Interviewer: What is the target, and where does the binder sit?

Designer: It is mL53, a protein of the large mitochondrial ribosomal subunit, from the sea cucumber order Aspidochirotida. The binder, a nanobody, covers a site formed by helices, strands and loops. All structures and binding outcomes here are predictions drawn from models of the pair, not measurements.

Interviewer: The target sequence is: MAKRAFEQVSLQFVKQIRLQFCPWEKSAKETRSFFSIIATNKVRETNPNCKFKTEVKHDGSTPQVLIEFDDGKKLLFKSEHLMCKEMVQKFTAIQQQKVAGAVNGGP

The starting nanobody is: EVQLVESGGGLVEAGGSLRLSCVASGLTLGSTENAWFRQVPGQEREFVSHISAGPGRTYYADSVKGRFTISRDNAKNAMYLQMNELKPDDTAVYYCAAVRIGYDSYGPLQLNYFWGQGTQVTVSS

Backbone model:
């Protein structure tokens, strides 16, 4: 089942990832799982300059992951109804599009 | 072993006041997110109030704002809920809760939840 780079999450071209969640809100489970996958040491080593920030909310608010790329574009997961797998797949697709764009750009 | 022990509940007339206490052992409350919940039999636990780790920012459910005050004494490893202007609708078992957010080699968010046994608050009309 292992595939090359597409089976591994990469943070290349990612400037910052911010998790916002309420610990008393049950719907935050999938968002926390996604954040844990992308915050492992192996994944962090793909871009040591990527900043990770966590904000703990206390008001029952819907969990969020905000991902800012080096080009200023942002990906927001409002994960009330998202599964961890869906978030990983969408993030990886967008990140790989940016890798493809960078390869096309130079000598 | 972690224990959270509530005290201070009782019977009080409408309009009265009570102060609940929660004392922790095996866990430093000031390093965790702390909350009070309440529960009426046959219903889910209802959020009442929260005090954050560190600086101690507070938050309240709309139904108790202006009447209840959460606080924490880190030296005693305790938190409190001052309940004023009590109403019959405040009748419930009150639980203190803490969540420790842990970071390890697998990721930044291991959540460990701890609950007390509860203390009964009864408000007579």
């Amino acid at each position: 089942m292992a595939k090359r780079a597409f089976e591994q999450v990469s943070l290349q071209f990612v400037k910052q990832i911010r998790l916002q969640f309420c610990p008393w809100e049950k719907s935050a489970k999938e968002t926390r799982s996604f954040f844990s996958i992308i915050a492992t040491n192996k994944v962090r080593e793909t871009n040591p300059n990527c900043k990770f920030k966590t904000e703990v909310k206390h008001d029952g608010s819907t969990p969020q992951v905000l991902i800012e790329f080096d080009d200023g574009k942002k990906l927001l997961f409002k994960s009330e109804h998202l599964m961890c797998k869906e978030m990983v797949q969408k993030f990886t697709a967008i990140q790989q599009q940016k890798v493809a764009g960078a390869v096309n750009g130079g000598p | 072993e972690v224990q959270l022990v509530e005290s201070g509940g009782g019977l009080v007339e409408a309009g009265g006041s009570l102060r609940l206490s929660c004392v922790a052992s095996g866990l430093t409350l000031g390093s965790t997110e702390n909350a009070w919940f309440r529960q009426v039999p046959g219903q889910e636990r209802e959020f009442v109030s929260h005090i954050s780790a560190g600086p101690g920012r507070t938050y309240y459910a709309d139904s108790v704002k202006g009447r209840f005050t959460i606080s924490r004494d880190n030296a005693k490893n305790a938190m409190y809920l001052q309940m004023n202007e009590l109403k019959p609708d405040d009748t419930a078992v009150y639980y203190c809760a803490a969540v420790r957010i842990g970071y390890d080699s697998y990721g930044p968010l291991q959540l460990n939840y701890f609950w007390g046994q509860g203390t009964q608050v009864t408000v007579s009309s």

Numbering runs sequentially along each chain, without an antibody scheme. What happens with the binder mutations E33L, H50F and S105N?

Designer: Glu33 in CDR1 rests against target Val56, His50 in CDR2 meets target Trp24 and His58, and Ser105 in CDR3 grazes target Asn41. Predicted affinity is lower. The mutant has no reliable pose, so the cause is unclear.

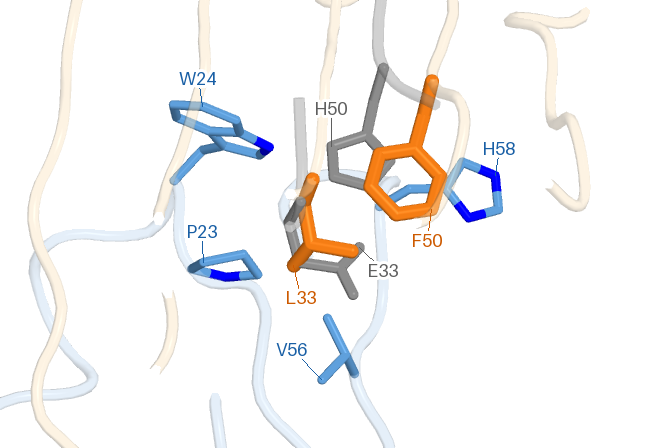
H50F and E33L near target Pro23, Trp24, Val56 and His58, with old side chains gray, new ones orange and target residues blue. Dashes in these pictures mark polar contacts in a single prediction; the text goes by what most predictions agree on, which may be fewer bonds.

Interviewer: What about Y106S, P108I and Q110P, all in CDR3?

Designer: Tyr106 brushes target Thr40, Pro108 leans on target Ser36, and Gln110 has no steady partner. This mutant also has lower predicted affinity and an uncertain pose. Moving a proline could reshape the loop, but that is conjecture.

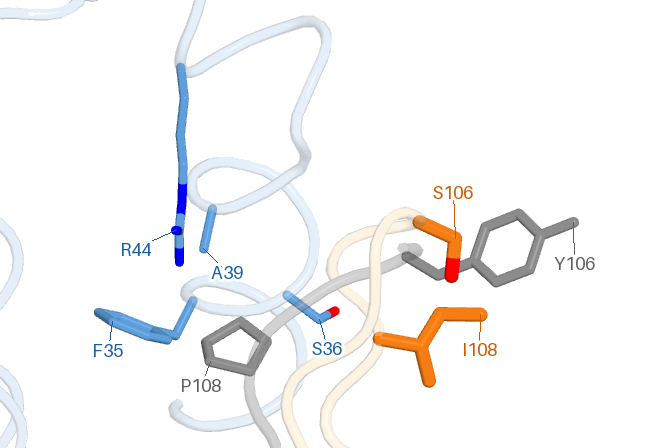
Y106S and P108I near target Phe35, Ser36, Ala39 and Arg44.

Interviewer: And E33I, H50N and Y59K?

Designer: Glu33 touches target Val56, His50 lies against target Trp24 and His58, and Tyr59 in CDR2 meets target His58 and Asp59. Predicted affinity is lower, with no dependable placement. Removing both rings beside target His58 may cost packing.

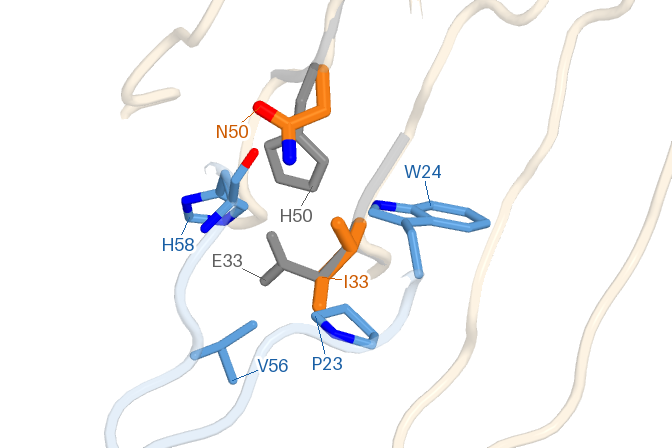
E33I and H50N, overlaid on the baseline pose, with target Pro23, Trp24, Val56 and His58.

Interviewer: How do E33N, V99N and Y113V fare?

Designer: Glu33 contacts target Val56. Val99 and Tyr113 in CDR3 both press against target Pro23 and Trp24, and Tyr113 hydrogen-bonds to that proline's backbone. The predicted affinity comes out lower. The pose is unresolved, though valine cannot supply tyrosine's side-chain hydrogen bond, and asparagine may suit this nonpolar spot poorly.

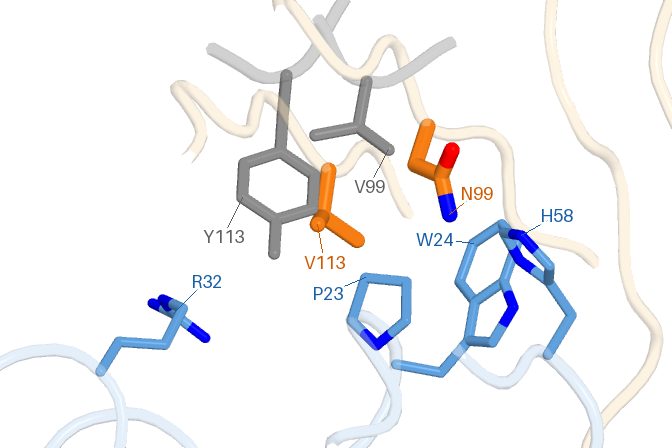
Y113V and V99N near target Pro23, Trp24, Arg32 and His58.

Interviewer: Take E33M, Y59N and V99Y.

Designer: The original residues touch target Val56, His58 with Asp59, and Pro23 with Trp24, respectively. Predicted affinity is much lower. Tyrosine may be too bulky at binder position 99, but there is no trustworthy pose to confirm it.

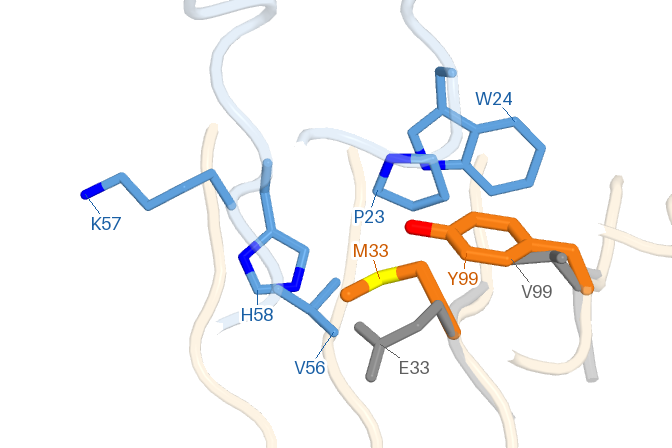
V99Y and E33M, overlaid on the baseline pose, with target Pro23, Trp24, Val56 and His58.

Interviewer: What of Y59I, S105D and Y106S?

Designer: Tyr59 lies against target His58 and Asp59, while Ser105 and Tyr106 only skim target Asn41 and Thr40. The mutant is lower in predicted affinity. Its placement is uncertain, so contacts offer no explanation.

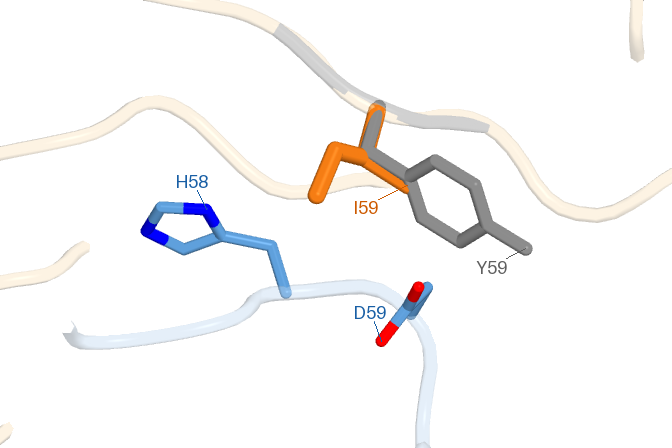
Y59I, overlaid on the baseline pose, beside target His58 and Asp59.

Interviewer: And A35L with Y59N and S105D?

Designer: Ala35 in CDR1 sits against target Trp24, Tyr59 meets target His58 and Asp59, and Ser105 grazes target Asn41. Again predicted affinity is lower, without a settled pose. Leucine might crowd the tryptophan, though the other mutations could equally be responsible.

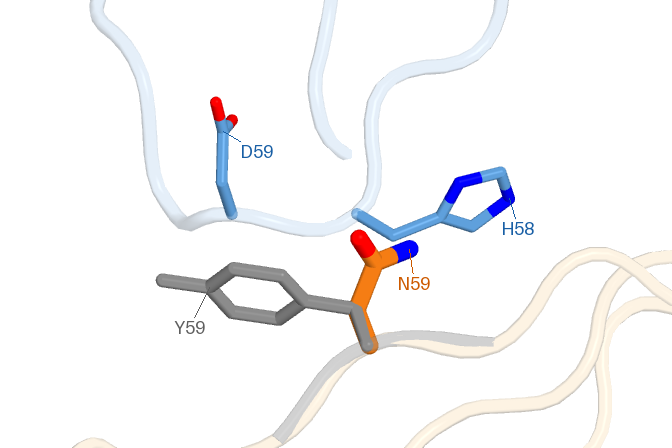
Y59N, overlaid on the baseline pose, beside target His58 and Asp59.

Interviewer: What do Y103F, Y106S and L109F do?

Designer: In CDR3, Tyr103 and Tyr106 make only glancing contact with target Thr54 and Thr40, while Leu109 rests on target Phe21, Arg32 and Phe35. Predicted affinity is much higher, and all three mutations enter the baseline.

Phe103 now nestles against target Ala39, Arg44 and Phe52, Phe109 meets target Leu19, Phe35 and Thr54, and Ser106 brushes target Asn41. Framework Phe47 gains target His58, while binder Ile101 loses target Val56. The phenylalanines plausibly fill a largely hydrophobic surface between helix and strands. Y106S also appeared in mutants with lower predicted affinity, but no mutation's share is isolated.

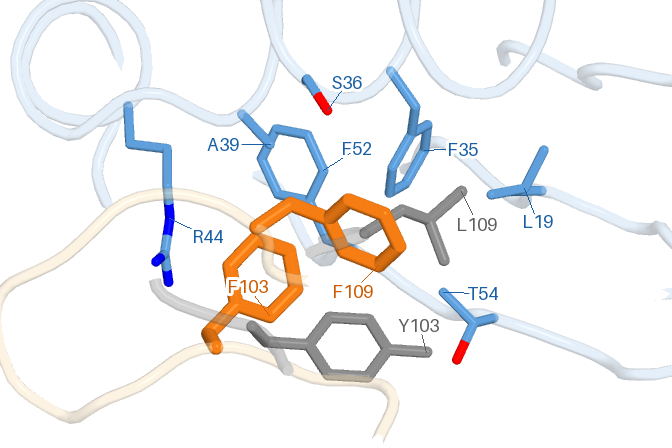
L109F and Y103F, with the old binder overlaid on the new pose, near target Leu19, Phe35, Ala39, Arg44, Phe52 and Thr54.

Interviewer: From that baseline, what about Y59L, F103Y and L111Y?

Designer: Tyr59 touches target His58, Phe103 meets target Ala39, Arg44 and Phe52, and Leu111 in CDR3 lies on target Phe21 and Arg32. The result is a much lower predicted affinity, with no reliable pose. The restored hydroxyl at 103 or the extra bulk at 111 may fit badly.

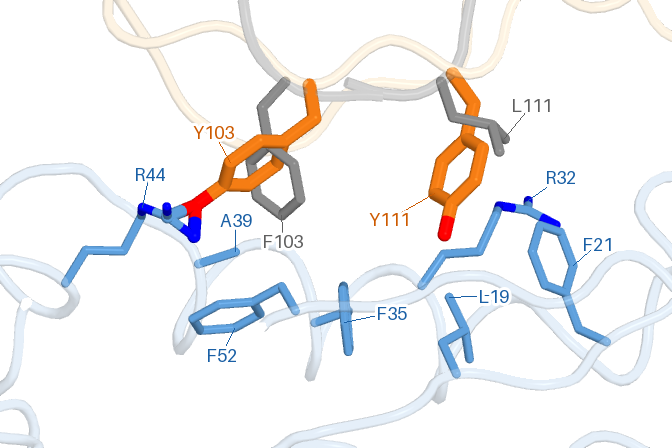
F103Y and L111Y near target Phe21, Arg32, Ala39, Arg44 and Phe52.

Interviewer: And Y59L with A97S and Y113D?

Designer: Tyr59 contacts target His58, and Ala97 in CDR3 touches target Trp24. Tyr113 covers target Pro23 and Trp24 and bonds to the proline's backbone. Predicted affinity is far lower. Leu59 and Ser97 keep those partners, but Asp113 trades the tyrosine's contacts for a salt bridge with target Arg32. An exposed charge pair probably cannot repay the lost ring and hydrogen bond.

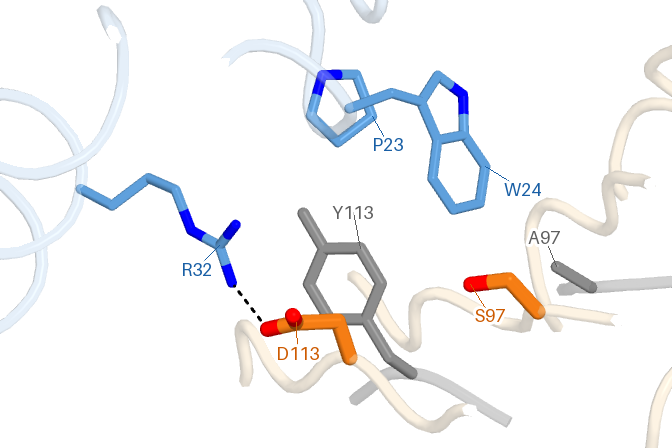
Y113D and A97S with target Pro23, Trp24 and Arg32.

Interviewer: How about N34I, F103W and L111V?

Designer: Asn34 in CDR1 grazes target Trp24. Phe103 lies against target Ala39, Arg44 and Phe52, and Leu111 against target Phe21 and Arg32. Here predicted affinity is lower, although each replacement keeps the same partners. Binder Phe109 gains a hydrogen bond through its backbone to target Ser36, and binder Phe47 loses target His58. These contacts explain little, and subtler differences in shape may matter.

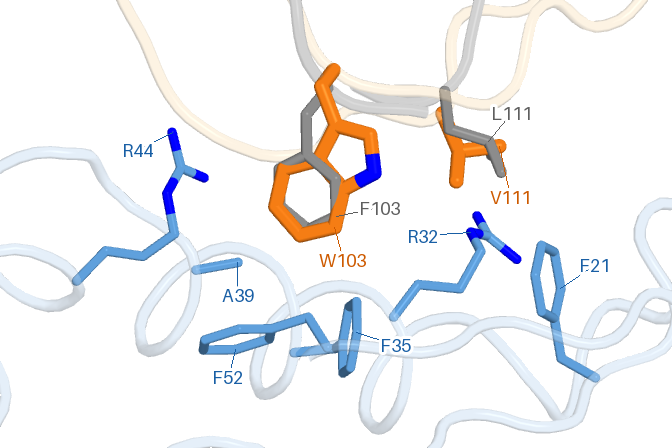
F103W and L111V with target Phe21, Arg32, Ala39, Arg44 and Phe52.

Interviewer: What happens with V99A, F103Y and L111N?

Designer: Val99 touches target Pro23 and Trp24, Phe103 target Ala39, Arg44 and Phe52, and Leu111 target Phe21 and Arg32. This mutant's predicted affinity is much lower. Ala99 retains only Trp24, Tyr103 loses Ala39, and Asn111 merely skims target Arg32 and Ser33. Adding polar groups at 103 and 111 probably weakens hydrophobic packing.

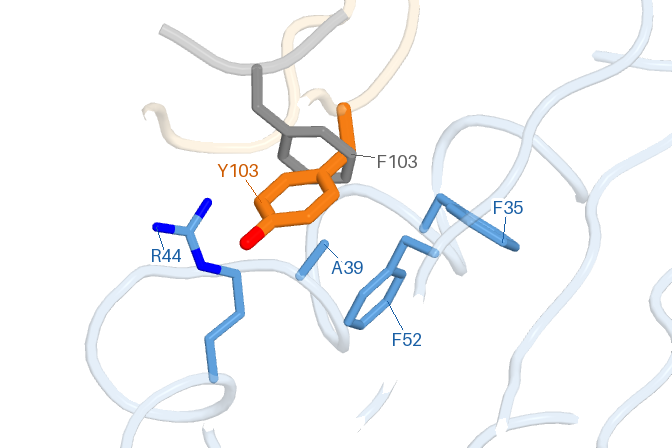
F103Y with target Phe35, Ala39, Arg44 and Phe52.

Interviewer: And V99A with P108N and Q110V?

Designer: Val99 meets target Pro23 and Trp24, Pro108 now only brushes target Ala39, Thr40 and Asn41, and Gln110 has no lasting contact. Predicted affinity is higher, so these three join the baseline.

Asn108 rests against target Thr40 and hydrogen-bonds to the backbone of target Asn41, a bond proline cannot donate, which may explain the gain. Ala99 keeps only Trp24, and Val110 has no steady partner. Binder Ser106 settles against target Asn41, while Phe103 gains target Thr54 and loses Arg44. Since V99A is tolerated here, the previous mutant's loss more likely came from F103Y or L111N.

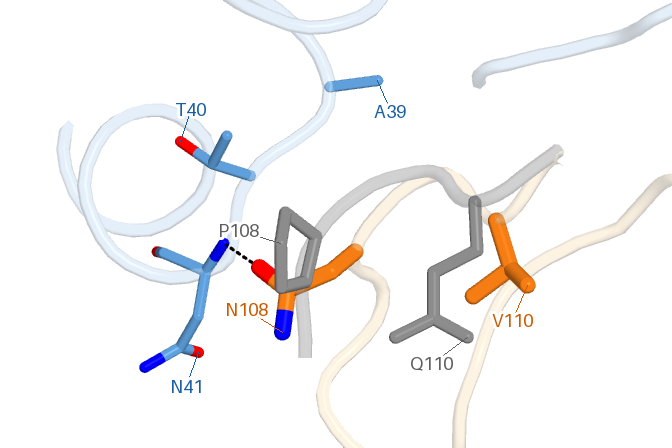
P108N and Q110V near target Ala39, Thr40 and Asn41.

Interviewer: On that baseline, what do H50Y, L111S and Y113R do?

Designer: His50 touches and hydrogen-bonds to target Trp24 and His58. Leu111 lies on target Phe21 and Arg32. Tyr113 covers target Pro23 and Trp24, bonding to the Pro23 backbone and to Arg32. Predicted affinity is much lower.

Tyr50 keeps only its packing against His58, Ser111 hardly reaches its partners, and Arg113 touches Trp24 but puts positive charge near Arg32. Some contacts form elsewhere, including binder Trp115 with target Trp24, but lost hydrogen bonds and charge repulsion probably outweigh them.

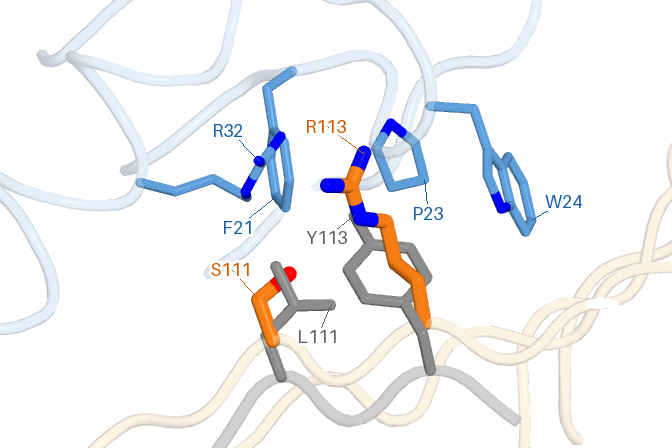
Y113R and L111S with target Phe21, Pro23, Trp24 and Arg32.

Interviewer: What about G107Q, F109Y and Y113I?

Designer: The backbone of Gly107 in CDR3 hydrogen-bonds to target Arg44. Phe109 contacts target Leu19, Phe35, Ser36 and Thr54, with a backbone bond to Ala39. Tyr113 bonds to target Pro23 and Arg32 while covering Pro23 and Trp24. Predicted affinity ends up far lower.

Gln107 adds hydrogen bonds with target Asn41 and Arg44, but Tyr109 touches only Phe35 and Ala39, and Ile113 keeps the packing without the bonds. Binder Phe103 also loses target Phe35 and Thr54. The new polar contacts seem unable to offset the disturbed aromatic packing.

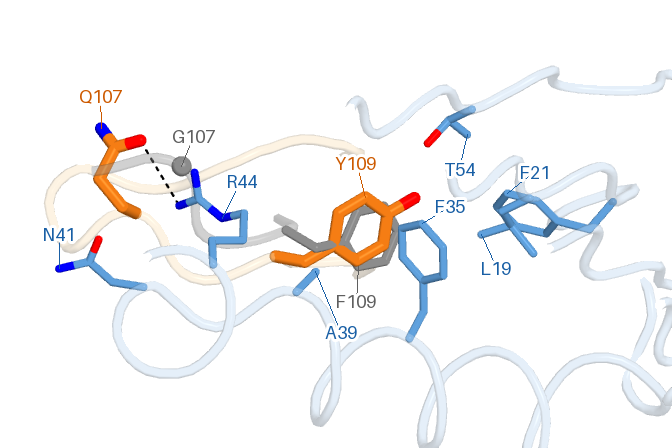
F109Y and G107Q with target Leu19, Phe35, Ala39, Asn41, Arg44 and Thr54.

Interviewer: And F103L, G107S and Y113R?

Designer: Phe103 sits against target Phe35, Phe52 and Thr54, Gly107 bonds to target Arg44, and Tyr113 engages target Pro23, Trp24 and Arg32. Much lower affinity is predicted.

Leu103 only grazes target Ala39 and Arg44, and Ser107 touches target Thr40 but loses the Arg44 bond. Arg113 bonds to the backbone of target Pro23 and Glu25, yet again lies near Arg32. Binder Asn108 and Phe109 lose their bonds to the backbone of target Asn41 and Ala39, suggesting that the loop shifts.

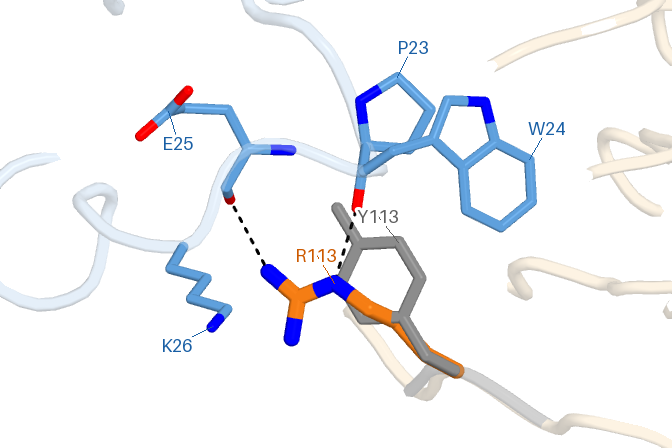
Y113R, with the old binder overlaid on the new pose, near target Pro23, Trp24, Glu25 and Lys26.

Interviewer: How do E33W, N34F and G107L fare?

Designer: Glu33 now contacts target Pro23, Trp24 and Val56, Asn34 brushes target Trp24, and Gly107 bonds through its backbone to target Arg44. Predicted affinity is much lower, and no dependable pose emerges. All three replacements add bulk, so crowding is plausible.

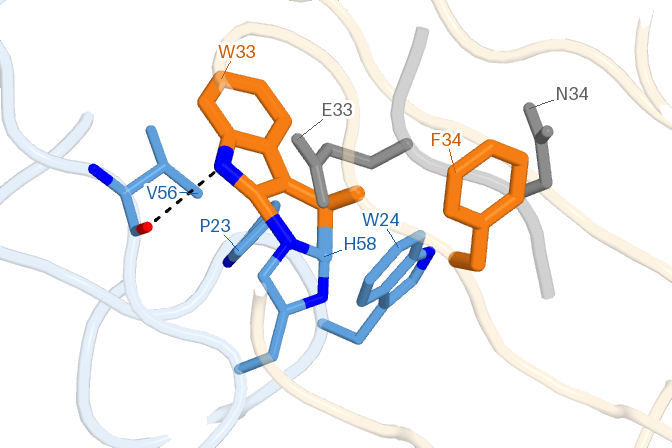
E33W and N34F near target Pro23, Trp24, Val56 and His58.

Interviewer: Which design is best overall?

Designer: The one carrying V99A, Y103F, Y106S, P108N, L109F and Q110V. Its predicted affinity is much higher than the starting nanobody's, and its interface is modelled with confidence.

Its sequence is: EVQLVESGGGLVEAGGSLRLSCVASGLTLGSTENAWFRQVPGQEREFVSHISAGPGRTYYADSVKGRFTISRDNAKNAMYLQMNELKPDDTAVYYCAAARIGFDSSGNFVLNYFWGQGTQVTVSS

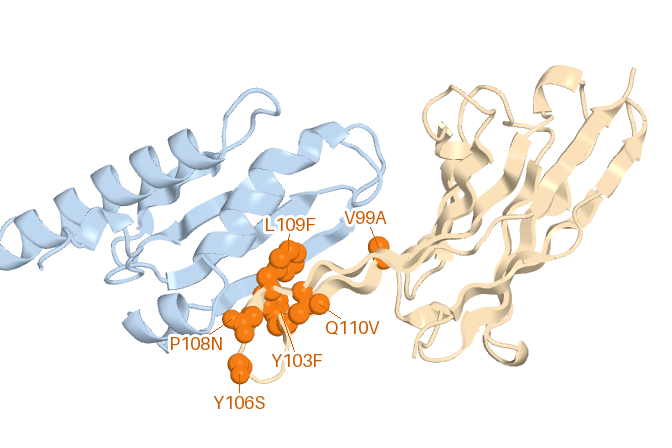
The final complex, with the target pale blue, the binder pale orange and the side chains that differ from the start as orange spheres.

Interviewer: What does this target want from a binder?

Designer: The predictions favor enclosing target Trp24 with small residues at binder positions 35, 97 and 99, alongside Phe37, His50 and Tyr113. That tyrosine combines ring packing with hydrogen bonds to target Pro23 and Arg32. Binder Phe47, His50 and Tyr59 surround target His58, and binder Glu44 pairs with target Lys26.

Across target Leu19, Phe21, Phe35 and Phe52, they favor hydrophobic side chains: phenylalanine at binder positions 103 and 109, and leucine at 111. At the polar edge, binder Gly107 and Asn108 supply hydrogen bonds to target Arg44 and Asn41.

They disfavor hydroxyls on those phenylalanines, polar residues at 111, charge at 113, side chains at 107 and replacing binder Glu33 or His50. Because the mutations always came in groups, each of these preferences is an inference.